Side-chain changes in a minibinder against a Hallella DUF3244 protein

The target is a DUF3244 domain-containing protein from Hallella sp., or possibly one domain of it. The site spans several strands and adjoining loops, where a 77-residue minibinder rests its third and fourth helices. All structures and binding outcomes here are computational predictions, not measurements.

Target sequence: MDSQTTYLNYKVATSNGQGSRRCPANLAFLPSTWIDETRLYMKWRCNLGTVNIYVTDAVGHVVLRNIANCNFGEVTSWDISFWATNIYTLFIMVGENSYYDTFSYNASHTC

Starting binder, the first running best: NVGPDGMTPEDERQLAAIFAPVPDEIAGMIARFKNGASAEELFKIIRRKPDKFSPEQAVRLFTVFHKADRRRKALAQ

The two are predicted to dock like this:
């Protein structure tokens, strides 16, 4: 087993206490999120409605901005193979609730 | 020139440049951070003001304050 996979652990950036009827304001209903050397993945655990997604680099520049509205079991992913070695912060915004985690990405584009 | 609060002059310049149209709001948030507020607390304040701060500005501000907060905690250990 030599694949490098890093799972993210979301923390609450802000919460106004409101969840959806199907997805309470609970970290367990956020998508399973992980990276490998080339992609950032999200596997959705329930339909959270419109979800805003941002990733910033260490100085706060936004390197990924997207909107998702996905059902249980769907997987979305983005190519990150061109990102520099850096510390990134992923944000998920669901209504008035926002969640984040920081992660290291090592550019593994050795010749 | 990292202060005891973890904030650098470059951090302050970045924040000021990003939010030049609302200088009083940013100055107030920097002051709150220097008085001990966490990055999460400041993010909550920013998100309560959607007419003044876009979600993109909020995530950029959080990133800068969170990095400074980590430096502050490392200095205090």
């Amino acid at each position: 087993m030599d694949s490098q996979t890093t799972y993210l652990n979301y923390k609450v950036a802000t919460s106004n206490g409101q969840g959806s009827r199907r997805c309470p304001a609970n970290l367990a209903f956020l998508p399973s999120t992980w990276i490998d050397e080339t992609r950032l993945y999200m596997k959705w655990r329930c339909n959270l409605g419109t979800v805003n997604i941002y990733v910033t680099d260490a100085v706060g520049h936004v390197v990924l901005r997207n909107i998702a509205n996905c059902n249980f079991g769907e997987v979305t992913s983005w190519d990150i193979s061109f990102w520099a070695t850096n510390i990134y912060t992923l944000f998920i915004m669901v209504g008035e609730n926002s969640y984040y985690d920081t992660f290291s990405y090592n550019a593994s584009h050795t010749c | 020139n990292v202060g005891p609060d973890g904030m650098t002059p470059e951090d302050e310049r970045q924040l000021a440049a990003i939010f030049a149209p609302v200088p009083d709001e940013i100055a107030g948030m920097i002051a709150r951070f220097k008085n001990g507020a966490s990055a999460e607390e400041l993010f909550k304040i920013i998100r309560r003001k959607p007419d003044k701060f876009s979600p993109e500005q909020a995530v950029r501000l959080f990133t800068v304050f969170h990095k400074a907060d980590r430096r502050r905690k490392a200095l205090a250990q």

Round 1 introduces Q14L and K67Y, and the modelled interface improves. On helix 4, binder Lys67 hydrogen-bonds to the backbone of target Ala58, whereas Tyr67 lies against Ala58 and Ile87. On helix 1, Leu14 meets target Val59, which Gln14 only grazes. Both changes bring nonpolar surface to nonpolar residues, so either could be responsible. Both are carried forward.

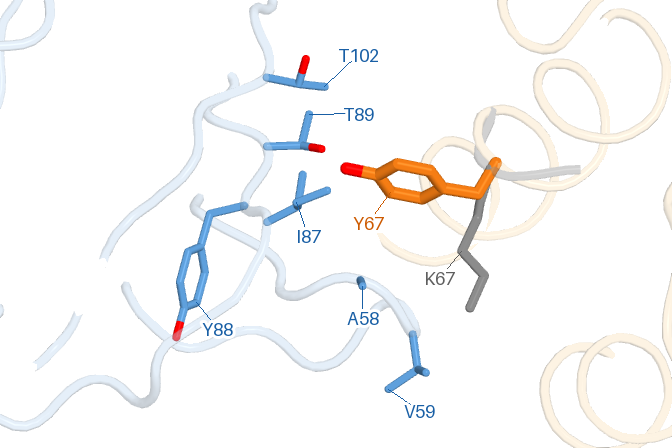
K67Y near target Ala58 and Ile87, with the old side chain gray, the new one orange and target residues blue. In every panel, a dashed line is a polar contact in that particular model; the text goes by what most predictions agree on, which may be fewer bonds.

Round 2 tries E40N and K44R on helix 3, leaving predicted binding essentially unchanged. Binder Glu40 touches target Ala13 and hydrogen-bonds to Tyr100; Asn40 bonds to the Val12 backbone instead, perhaps an even trade. Lysine and arginine at binder position 44 both merely skim the target. The running best stands.

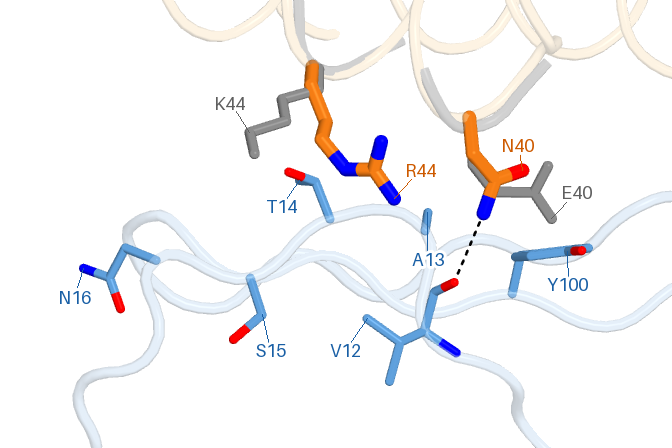
E40N and K44R near target Val12, Ala13, Thr14 and Tyr100.

In round 3, K44E with V59P is predicted to destabilize the complex severely, and no reliable binding arrangement emerges. Binder Val59 normally nestles against target Tyr54, Thr56 and Phe91. Proline lacks a backbone hydrogen-bond donor and may distort helix 4 there, although the charge reversal at position 44 could contribute.

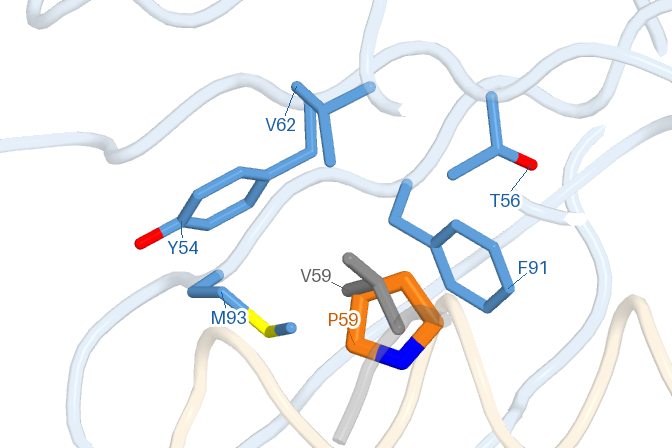
V59P near target Tyr54, Thr56 and Phe91.

Round 4 pairs F43Y with Y67F and is predicted to improve binding. Binder Tyr43 retains the phenylalanine's contacts with target Ala13, Thr14 and Ser98, gives up Met93 and adds a hydrogen bond to Ser98. Phe67 covers Ala58 and Ile87 without needing a hydroxyl, and binder Lys44 settles against Thr14. The credit cannot be divided, and both changes join the running best.

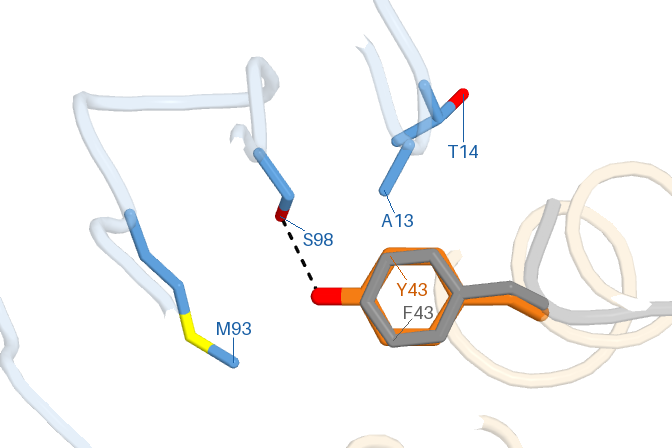
F43Y near target Ala13, Thr14, Met93 and Ser98.

With L14E and E56R in round 5, the modelled interface deteriorates sharply. Binder Glu56, on helix 4, forms a salt bridge with target Arg65; Arg56 forfeits it but still touches Val62. Glu14 puts a charge near target Val59, and binder Lys44 leaves Thr14. Like-charge repulsion and a poorly placed carboxylate are both plausible causes.

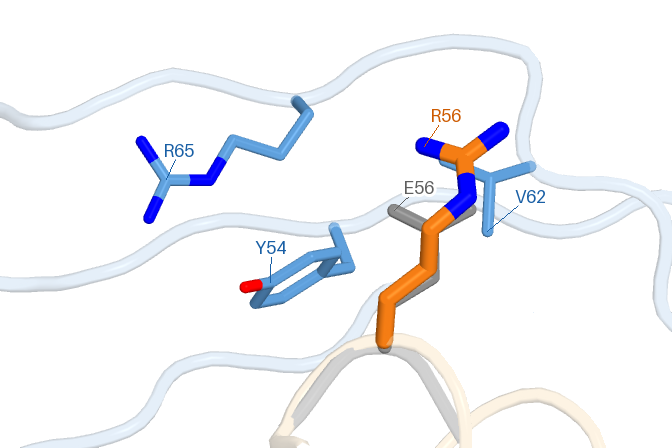
E56R near target Tyr54, Val62 and Arg65.

Round 6 combines E40R and E56K, with little effect on predicted binding, so neither is kept. Binder Arg40 exchanges target Ala13 and Tyr100 for a hydrogen bond to the Val12 backbone. Binder Thr63 gains target Ala58, while binder His66 loses Tyr100. Lys56 also forfeits the salt bridge, suggesting that its loss alone does not explain round 5.

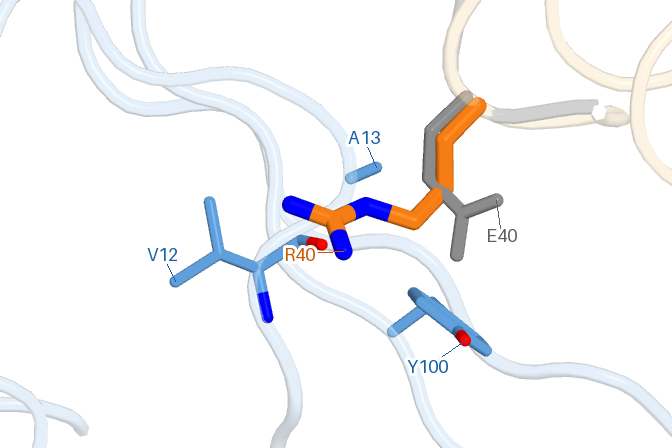
E40R near target Val12, Ala13 and Tyr100.

R47P and R70H, in round 7, are predicted to impair binding greatly. Binder Arg47 leans on target Met93 and Arg70 grazes Thr102, but neither replacement holds a lasting contact. Binder Glu40 and Tyr43 also lose Ala13, and the bond to Tyr100 breaks. Proline may be disturbing helix 3, though its effect is not isolated.

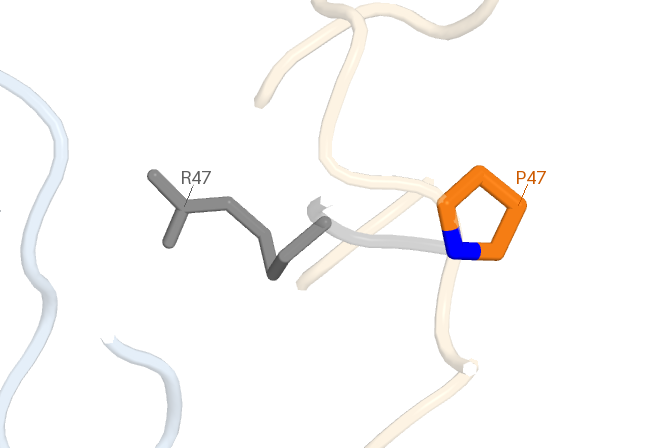
R47P, with the old binder overlaid on the new pose and no target residue near enough to draw.

Round 8 makes the single change R47Y, which is predicted to stabilize the complex. Where binder Arg47 reaches only target Met93, Tyr47 also lies against Thr14, Glu96, Asn97 and Ser98, and hydrogen-bonds to the backbones of Gly95 and Asn97. Neighboring binder Arg48 gains bonds to Thr14 and the Glu96 backbone. A broad ring with a polar tip seems to suit this junction of strand and loop. Tyr47 enters the running best.

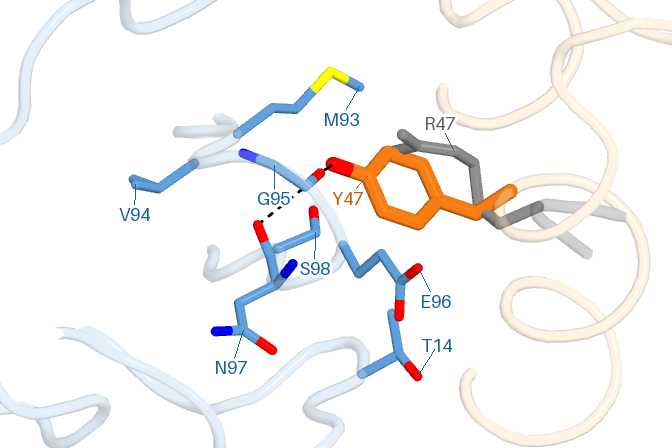
R47Y near target Thr14, Met93, Gly95, Glu96, Asn97 and Ser98.

Round 9 tests K44Y with Y47F, and the modelled interface deteriorates markedly. Without a hydroxyl, binder Phe47 loses the backbone bonds and shifts toward target Ala13 and Phe91. Tyr44 only brushes Thr14, and binder Glu40 releases Ala13 and Tyr100. The hydroxyl may anchor the ring, but the bulk added at position 44 could also matter.

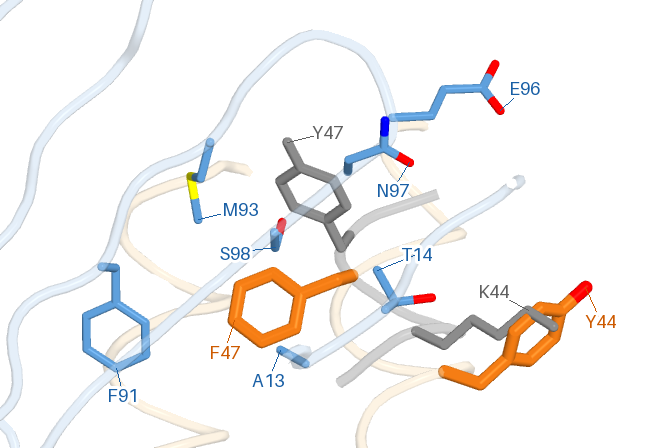
Y47F and K44Y near target Ala13, Thr14, Phe91, Met93 and Asn97.

In round 10, E40A alone is predicted to impair binding severely. Binder Ala40 hardly reaches target Ala13 and cannot bond to Tyr100. The tolerated asparagine and arginine both find the Val12 backbone, so this position appears to need a hydrogen bond more than a particular charge.

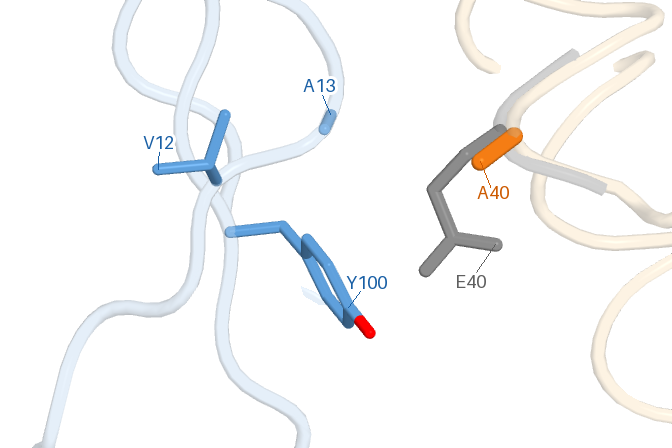
E40A near target Val12, Ala13 and Tyr100.

Round 11 brings E40K and V59S, which are predicted to destabilize the complex greatly. The model cannot place this binder with confidence, so new contacts are unknown. Small, polar Ser59 would probably fill the space by target Tyr54 and Phe91 poorly, and Lys40 may not replace the glutamate's bond.

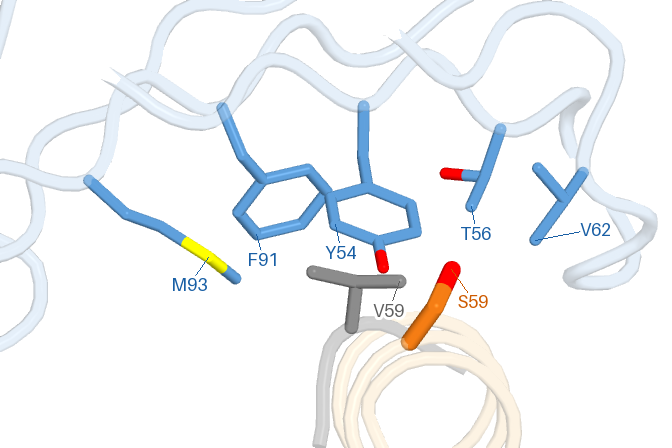
V59S, with the variant overlaid on the earlier design's pose, near target Tyr54, Thr56 and Phe91.

After E40D and R70I in round 12, the modelled interface deteriorates steeply. Binder Asp40 keeps the negative charge but, being shorter, only skims target Ala13 and Tyr100, with no substitute hydrogen bond. Ile70 makes no lasting contact, and binder Arg48 loses its bond to the Glu96 backbone. The result echoes E40A, though R70I may share the blame.

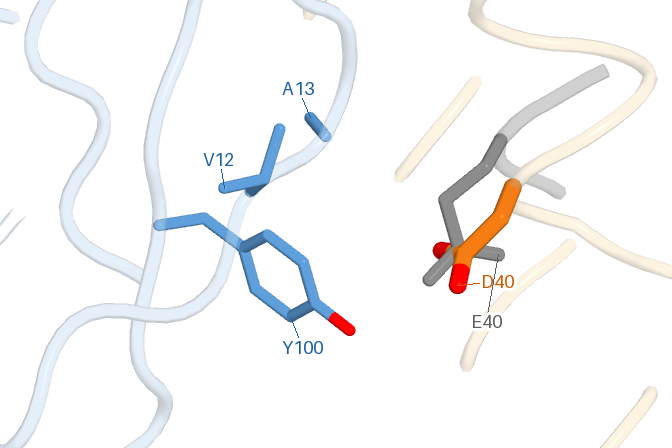
E40D near target Val12, Ala13 and Tyr100.

Round 13 joins Y43F to V59P and is predicted to impair binding drastically, again without a dependable bound structure. Earlier designs dock with Phe43, so the likelier cause is proline replacing the binder valine that faces target Tyr54, Thr56 and Phe91.

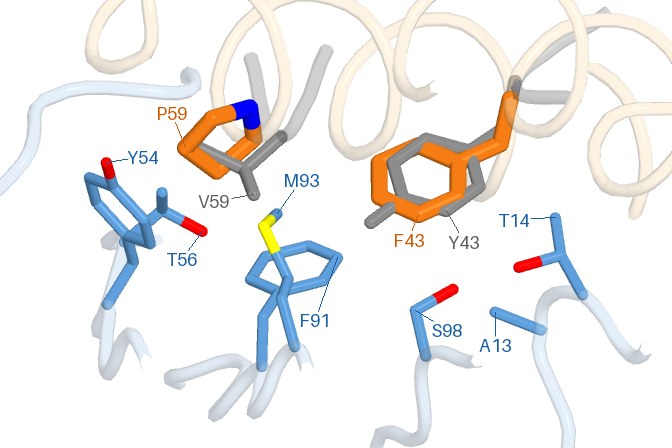
Y43F and V59P near target Thr14, Tyr54, Thr56, Phe91 and Ser98.

R48N and R60E, in round 14, are predicted to destabilize the complex substantially. Binder Asn48 bonds to target Asn16 in place of Thr14 and Glu96, and binder Tyr47 loses some contact with Asn97. On helix 4, Glu60 still touches target Val62 but lacks the arginine's bond to the Gly60 backbone. Losing either long hydrogen-bond donor could account for the drop.

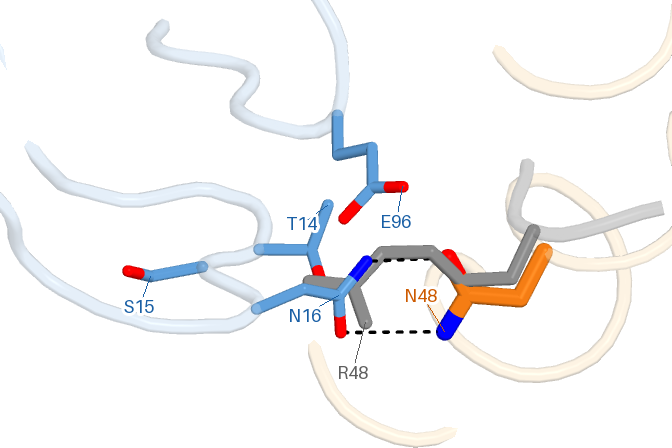
R48N near target Thr14, Asn16 and Glu96.

Round 15 tries Y43F with R60H, and predicted binding holds about level. Binder Phe43 keeps its nonpolar contacts but cannot bond to target Ser98, and binder Tyr47 loses its bond to Asn97. His60 bonds to the backbones of target Val59 and Gly60. Either the hydroxyl at position 43 matters little or histidine compensates. The running best is retained.

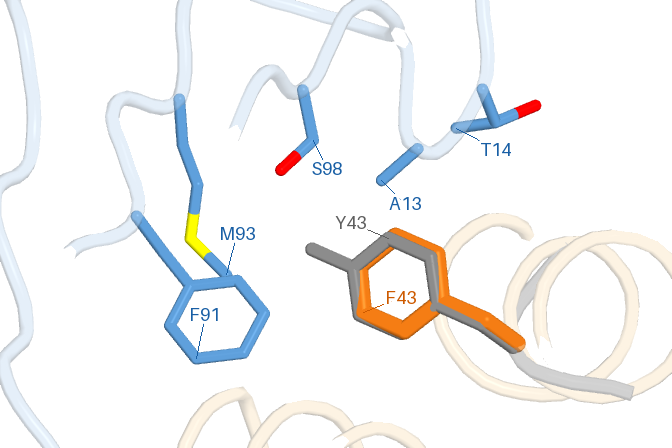
Y43F near target Ala13, Thr14 and Ser98.

Round 16 makes V59A and F67R, and the modelled interface deteriorates. Binder Ala59 keeps target Phe91 but no longer reaches Tyr54 or Thr56. Arg67 trades the ring's cover of Ala58 and Ile87 for a bond to the Ala58 backbone, like the original lysine. Both changes reduce nonpolar contact, which probably explains the decline.

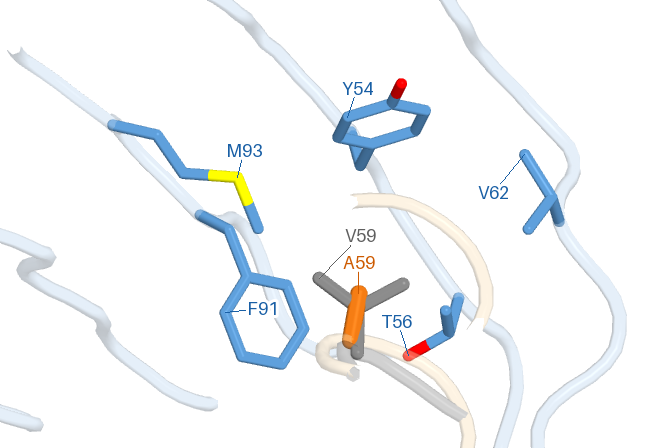
V59A near target Tyr54, Thr56 and Phe91.

The best design overall comes from round 8 and carries Q14L, F43Y, R47Y and K67F. Its interface is modelled with confidence, and it is predicted to bind far better than the start.

Final binder: NVGPDGMTPEDERLLAAIFAPVPDEIAGMIARFKNGASAEELYKIIYRKPDKFSPEQAVRLFTVFHFADRRRKALAQ

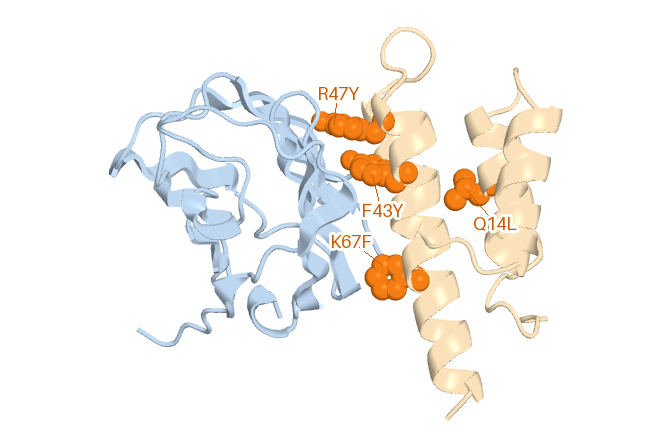
The whole final complex, with the target pale blue, the binder pale orange and side chains that differ from the start as orange spheres.

On helix 3, the predictions favor tyrosine at binder position 47, against target Met93 and the Gly95 to Asn97 backbone, and a side chain at 40 that can hydrogen-bond to Tyr100 or Val12. These positions have the clearest evidence, from single changes. Paired changes suggest an aromatic ring at 43, over target Ala13 and Thr14, and arginine at 48, reaching Thr14 and Glu96.

On helix 4, they favor valine at binder position 59 against target Tyr54, Thr56 and Phe91, a hydrogen-bond donor at 60 for the Gly60 backbone, and an aromatic ring at 67 over Ala58 and Ile87. Binder Phe62, Thr63 and His66 also make contact but are never varied. The modelled results argue against alanine at 40 and, less directly, against aspartate there, proline at 47 or 59, smaller residues at 59, and glutamate at 14 or 60.